Shaping a minibinder against an Arm DNA-binding domain

The target comes from an Arm DNA-binding domain-containing protein of an unclassified Mucilaginibacter, and the binder is a minibinder of 94 residues.

Target sequence: MKTSQSFRVYFTIKSDKAKDGRAPLYAAVTVNKEKAFIALKQQISLSIWDFGKGAAKGTRDESRTVNAYLDEVRLSLGNCYKELLLKG

Starting binder: GYKYKSINGWNDEDDVFIDAQIAEDDDGNRTGHANIHDLDSDDEYGAYKFQAIKATVTKTDDGTYIFDDDDEQLRLKQDDDDEITYEIFDLSSQ

Folding the sequences together gives this model.
């Protein structure tokens, strides 16, 4: 049994891949010492992305929809990690 | 119009995730935002090794980006797709 485990998910965009003011969303995932970017196959307007929080700004409908999606992604990745721990 | 550059990746030696963005206006003025997340912290939501929300950014000839925010300075250089070299300076105590 490992003495320490880490699981981290951060959301970011790759602004230099932006088209028409919209940039692709990524999850930066760390599992113990392994690291990867996962493309989320979603795009977001640069004008509503909060770089300080890694989330969409404000509570308007568009931002709430994106943030709910990010919450679902975080939960899904967390569940996958927990399932791997139980099997291993 | 703004032109954007993203610098996102990890530093394996310090076990951090680095997430930065630079916006450049038509006159060449650069501002940026940078987070360095401490992956070893017990506080997963607020564990920043460094954070600059609205920094003035300059680029050196060797490709280093310098983020200046008040008395703090972050230097970033992306040497590989996912690996980033950085240095943090706190000038408030000097």
């Amino acid at each position: 049994m490992k003495t320490s485990q880490s699981f981290r998910v951060y959301f970011t965009i790759k602004s230099d891949k932006a088209k028409d003011g919209r940039a692709p969303l990524y999850a930066a995932v760390t599992v113990n010492k392994e690291k990867a970017f996962i493309a989320l196959k979603q795009q977001i307007s640069l004008s509503i992305w909060d770089f300080g929080k890694g989330a969409a700004k404000g509570t308007r409908d568009e931002s709430r929809t994106v943030n709910a999606y990010l919450d679902e992604v975080r939960l899904s990745l967390g569940n996958c990690y927990k399932e791997l721990l139980l099997k291993g | 119009g703004y032109k954007y550059k993203s610098i996102n990746g990890w530093n394996d030696e310090d076990d951090v995730f680095i997430d930065a963005q630079i916006a450049e206006d038509d006159d060449g003025n650069r501002t940026g935002h940078a987070n360095i997340h401490d992956l070893d912290s017990d506080d997963e939501y607020g564990a920043y090794k460094f954070q600059a929300i609205k920094a003035t950014v300059t680029k050196t000839d060797d490709g280093t980006y310098i983020f200046d925010d008040d008395d703090e300075q972050l230097r970033l250089k992306q040497d590989d797709d996912d690996e980033i070299t950085y240095e943090i300076f706190d000038l408030s105590s000097q």

The site is a stretch of target strands, including R8, Y10, T12, I13, A28, T30, K35 and F37, bordered by loops carrying K14, S15, D16, F51 and G52. All structures and effects on binding described here are computer predictions, not laboratory measurements. In each round, replacements are made in the binder and judged against the parent sequence, the best design so far.

1. What happens when N8L, Q21P and E44V are made together? Binder N8 hydrogen-bonds to target T12 and K14 and rests on F37, binder Q21 bonds to target S15 and lies against F51, and binder E44 grazes target R8 and Y10. Predicted binding is much weaker, and the parent sequence stays. No reliable bound arrangement emerges. Lost hydrogen bonds or a proline disrupting the second strand could be responsible, but the replacements cannot be separated.

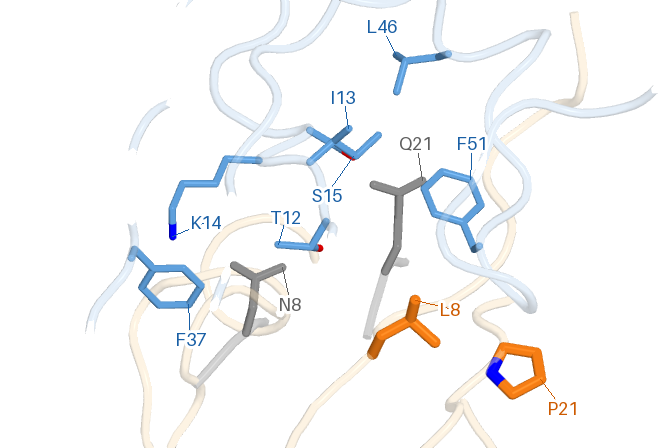
N8L and Q21P, laid onto the earlier design's pose near target T12, K14, S15 and F51, with old side chains gray, new ones orange and target residues blue. Each close-up shows one of several predicted models, with close polar atoms joined by dashes; the text follows the consensus of the predictions, so the two can differ.

2. How does D15W fare, where the binder's aspartate forms salt bridges with target K33 and K35? It is predicted to be damaging and is dropped. Tryptophan leans on K33 but makes neither salt bridge, suggesting that these lysines are better served by negative charge than by a large ring.

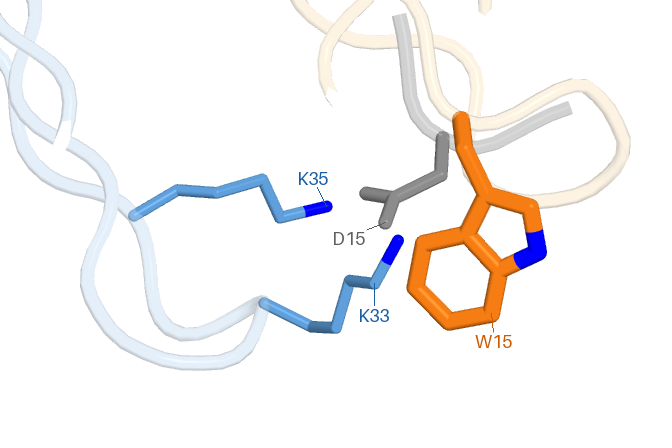
D15W beside target K33 and K35.

3. What about S6N, Q51Y and D82I? Binder S6 hydrogen-bonds to target S15 and touches K14, binder Q51 brushes target G52, and binder D82 rests on target F37. The set is predicted to be severely damaging and is discarded. The complex has no dependable pose, so there are no new contacts to explain the loss or single out a cause.

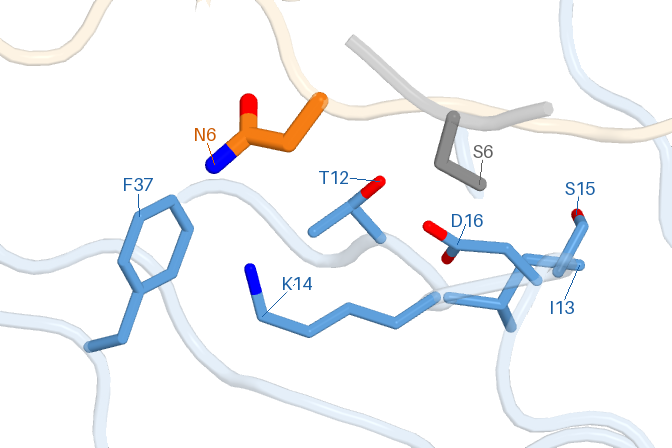
S6N, laid onto the earlier design's pose near target K14, S15 and D16.

4. Where do N8Y, D15E and S41Y lead? Binder N8 bonds to target T12 and K14, binder D15 pairs with target K33 and K35, and the backbone of binder S41 bonds to target R8. Predicted binding is far weaker, so the starting design remains the parent sequence. Binder Y8 keeps target K14 and F37 but loses T12, binder E15 finds no stable partner despite its charge, and binder Y41 retains the backbone bond. The missing polar contacts plausibly share the blame.

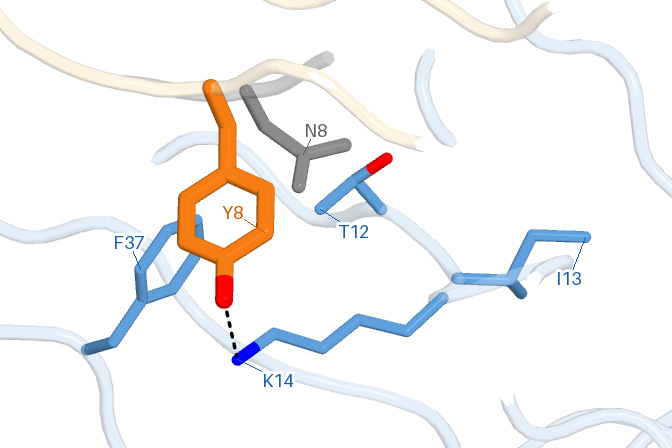
N8Y among target T12, I13, K14 and F37.

5. What follows from N8Q, Q21H and H37R? Binder N8 reaches target T12, K14 and F37, binder Q21 meets target S15 and F51, and binder H37 lies on target Y10. Predicted binding is stronger, and all three enter the parent sequence. Binder Q8 bonds to target T12 and the I13 backbone, binder H21 adds packing against target I13, and binder R37 keeps target Y10 while bonding to the G52 backbone. A closer fit around I13 may help, though no single replacement can take the credit.

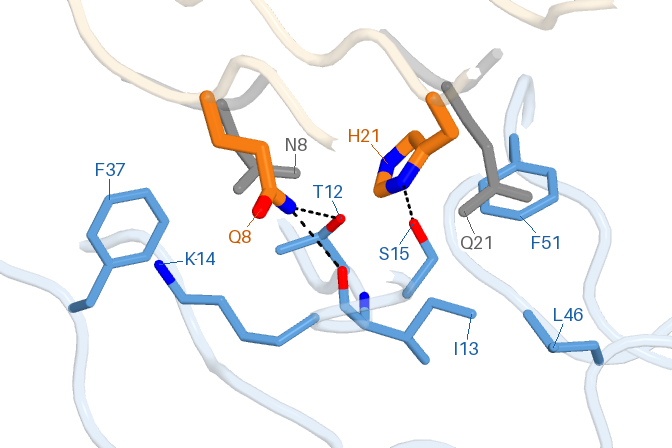
Q21H and N8Q around target T12, I13, S15 and F51.

6. Does K5I matter, given that the binder's lysine only skims target S15 and D16? It is predicted to be tolerated, without gain, and is not kept. Isoleucine skims the same residues, so this side chain probably contributes little to the interface.

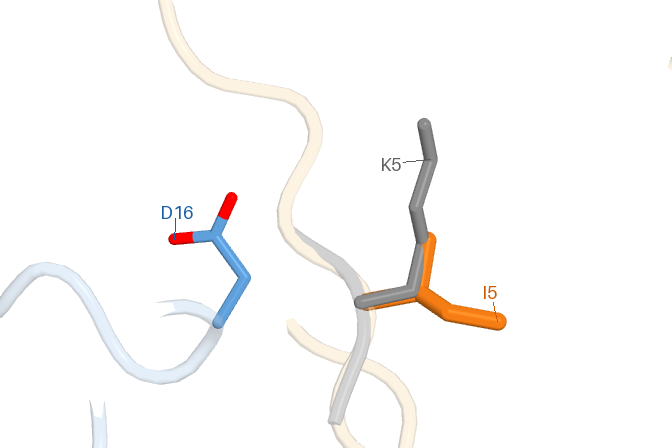
K5I near target D16.

7. What does R37Y do, when the binder's arginine lies on target Y10 and bonds to the G52 backbone? The replacement is predicted to be advantageous and joins the parent sequence. Tyrosine keeps the Y10 contact and gives up the bond, but binder Q51 now bonds to that backbone. Binder H21 also gains a bond to target T12, and binder L39 settles against target R8. An aromatic ring may fit Y10 better, and removing a positive charge may suit this lysine-rich target.

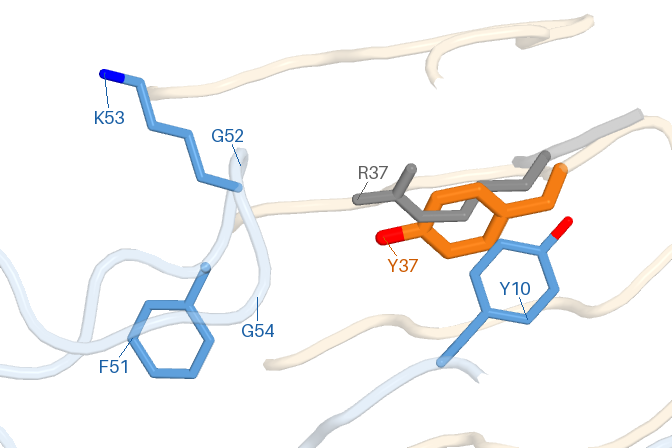
R37Y with target Y10, F51 and G52.

8. How is E44P received in a binder loop, where the glutamate just grazes target R8? Predicted binding is essentially unchanged, and the parent sequence stands. Proline makes no lasting contact, which suggests that the glutamate's was worth little.

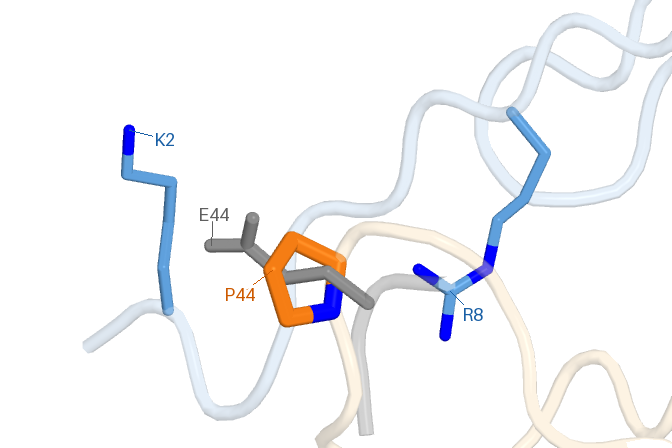
E44P near target K2 and R8.

9. What comes of W10V? The binder's tryptophan lies across target A28, K35, A36 and F37 and hydrogen-bonds to T30. Valine is predicted to be highly damaging and is rejected. It reaches only K35, while binder D12 loses its salt bridge to that lysine and binder L39 loses target R8. A small branched side chain can neither cover this patch nor donate the ring's hydrogen bond, so the tryptophan appears to be an anchor that also steadies other contacts.

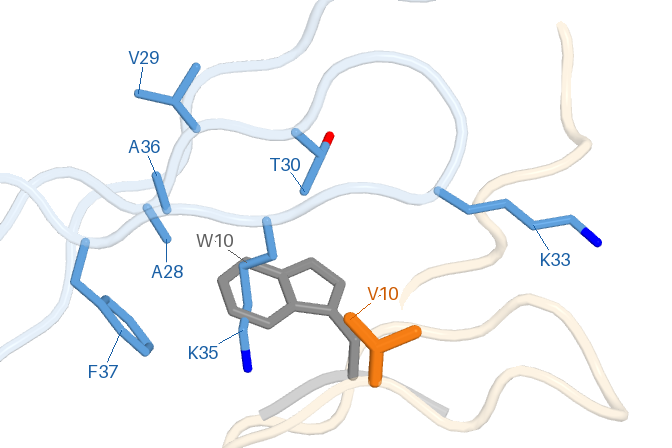
W10V facing target A28, T30, K35, A36 and F37.

10. And Y45L, at a binder loop position with no persistent target contact? Predicted binding holds level, and the replacement is left behind. Leucine finds no partner either, consistent with a position outside the working interface.

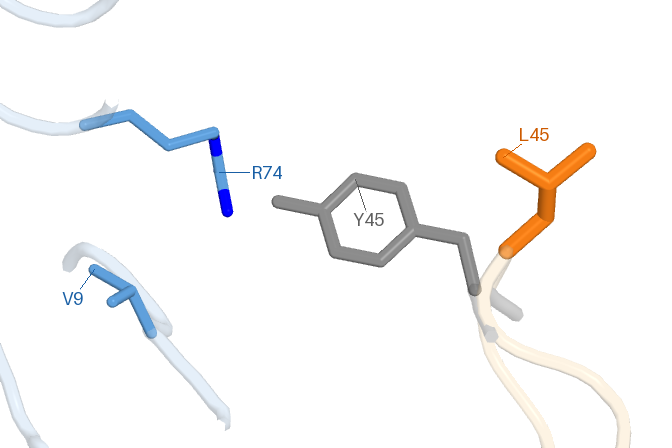
Y45L with target V9 and R74.

11. What is the effect of Y48L, where the binder's tyrosine hydrogen-bonds to the backbone of target G52? It is predicted to be tolerated but no better, so tyrosine stays. Leucine has no steady hold on the target. The bond seems dispensable, although new bonds from binder S6 to target S15 and the D16 backbone could be compensating.

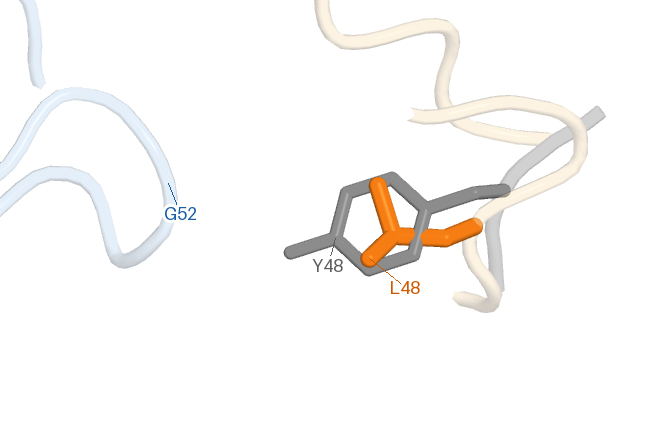
Y48L near target G52.

12. Does E44Q alter anything by removing the binder's negative charge from the fringe of target R8? Predicted binding stays about the same, as does the parent sequence. Glutamine rests against R8, but neither this contact nor the lost charge seems to count for much.

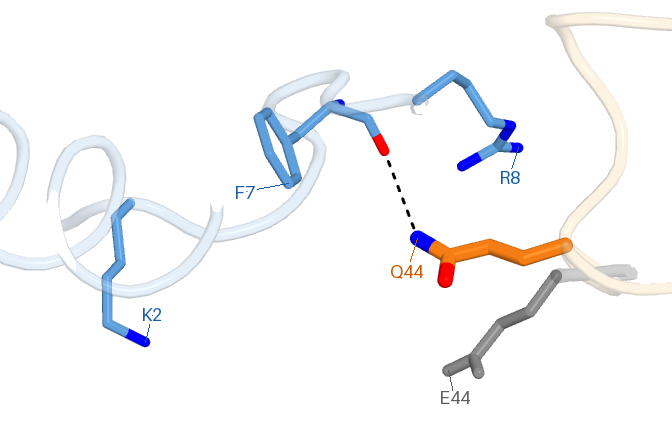
E44Q with target K2, F7 and R8.

13. How does H21Y turn out? The binder's histidine bonds to target T12 and S15 and fits against I13, S15 and F51. With tyrosine, predicted binding is weaker, so histidine is retained. The larger ring still touches S15 and F51 but loses I13 and both hydrogen bonds. Histidine's compact ring, with its two nitrogens, probably matches these nearby hydroxyls as tyrosine cannot.

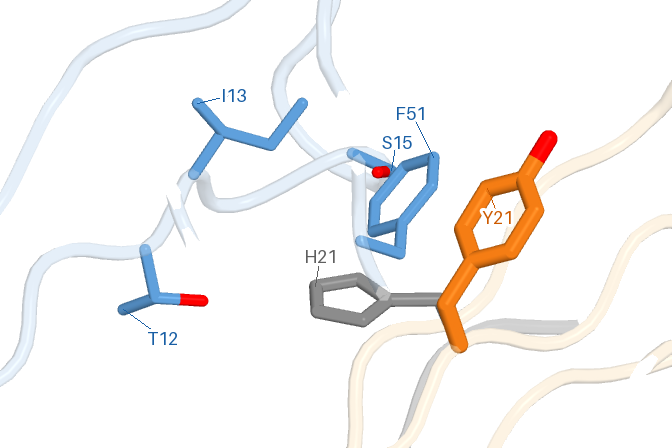
H21Y among target T12, I13, S15 and F51.

14. What about E44A, which trims the binder glutamate that brushes target R8? This is predicted to be tolerated, with no benefit, and is not adopted. Alanine barely reaches R8, again implying that the position asks little of its side chain.

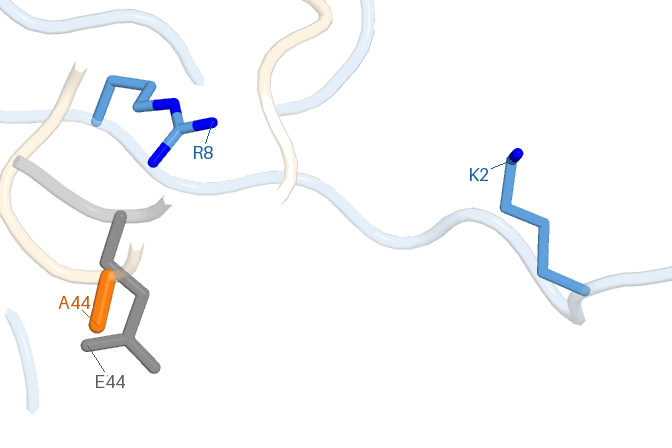
E44A near target K2 and R8.

15. What happens with Y48P, replacing the binder loop tyrosine that bonds to the target G52 backbone? Predicted binding is stronger, and proline passes into the parent sequence. It makes no steady target contact itself, but binder D15 regains a salt bridge to target K35 and binder E44 rests on target R8. Leucine also removed the tyrosine and brought no gain, so proline may act by restricting the loop's shape. Its own contacts do not explain the result.

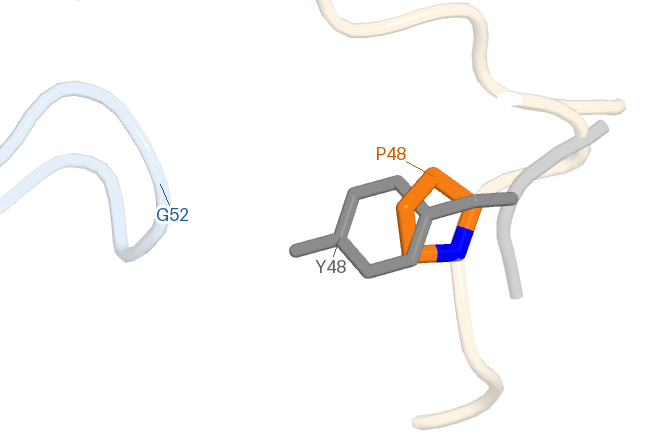
Y48P near target G52.

16. How do Y37R, E44P and A47S behave together? Binder Y37 lies on target Y10, binder E44 touches target R8, and binder A47 has no regular partner. The combination is predicted to be damaging and is set aside. Binder R37 bonds to the target G52 backbone, binder P44 keeps target R8 and adds a backbone bond to Y10, and binder S47 stays unengaged. Meanwhile, binder H21 loses its bond to target T12 and binder D15 its salt bridge. Round 7 makes arginine the likeliest cause, though it is not isolated here.

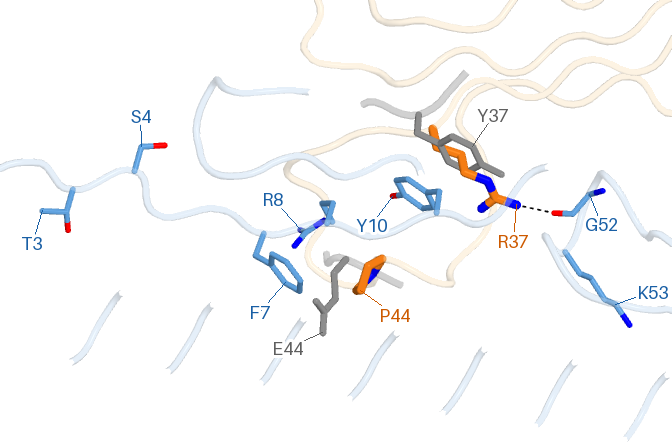
Y37R and E44P with target R8, Y10 and G52.

17. What do Q8N, H21N and E44P produce? Binder Q8 bonds to target T12 and the I13 backbone, binder H21 engages target T12, I13, S15 and F51, and binder E44 touches target R8. Predicted binding is weaker, and the parent sequence is unchanged. Binder N8 keeps target T12 and touches F37, binder N21 keeps only target S15 and F51, and binder P44 still meets target R8. Both asparagines miss I13, a plausible explanation since E44P alone was neutral in an earlier parent sequence.

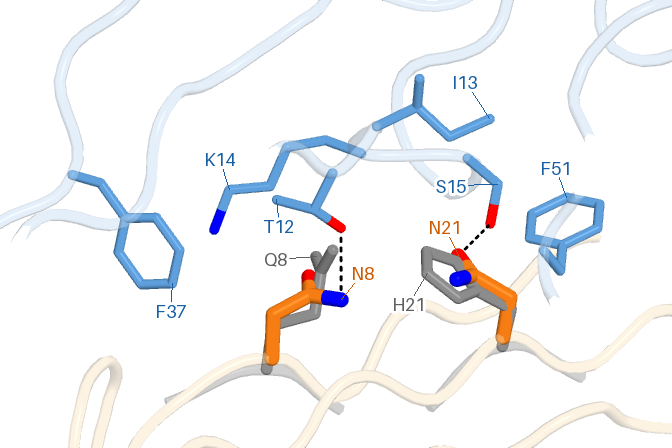
H21N and Q8N around target T12, I13, S15 and F51.

The best design overall comes from round 15 and differs from the start by N8Q, Q21H, H37Y and Y48P. Its predicted binding is far stronger than the starting design's, and its interface is modelled with confidence.

Final binder: GYKYKSIQGWNDEDDVFIDAHIAEDDDGNRTGHANIYDLDSDDEYGAPKFQAIKATVTKTDDGTYIFDDDDEQLRLKQDDDDEITYEIFDLSSQ

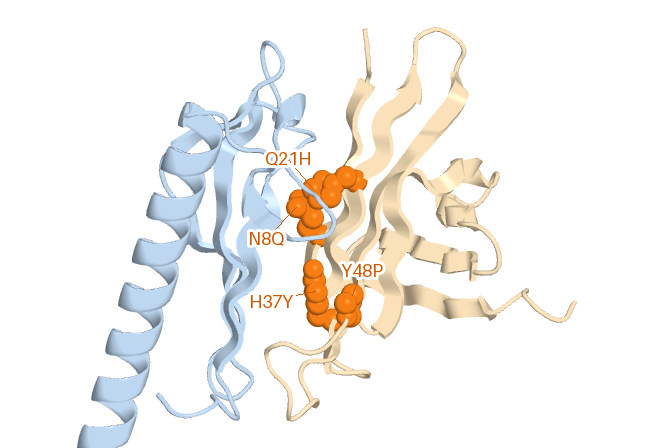
The whole final complex, with the target pale blue, the binder pale orange and side chains that differ from the start as orange spheres.

What, then, does this target want? The predictions favor tryptophan at binder position 10, covering target A28, K35, A36 and F37 and bonding to T30. They favor tyrosine over arginine at binder position 37, against target Y10. Around target T12, I13 and S15, they prefer polar side chains of the right reach: histidine at binder position 21 and, less certainly because it was never changed alone, glutamine at 8. Aspartates at binder positions 12 and 15 complement target K35, and proline is favored at binder loop position 48. Binder F17, D19, H33, N35 and L39 also line the interface, but their importance is untested.

The predictions argue against shrinking the binder's W10, putting tyrosine at its position 21 or trading its D15 for a bulky neutral ring. Binder positions 5, 44 and 45 accept the single replacements tried, but offer no predicted gain.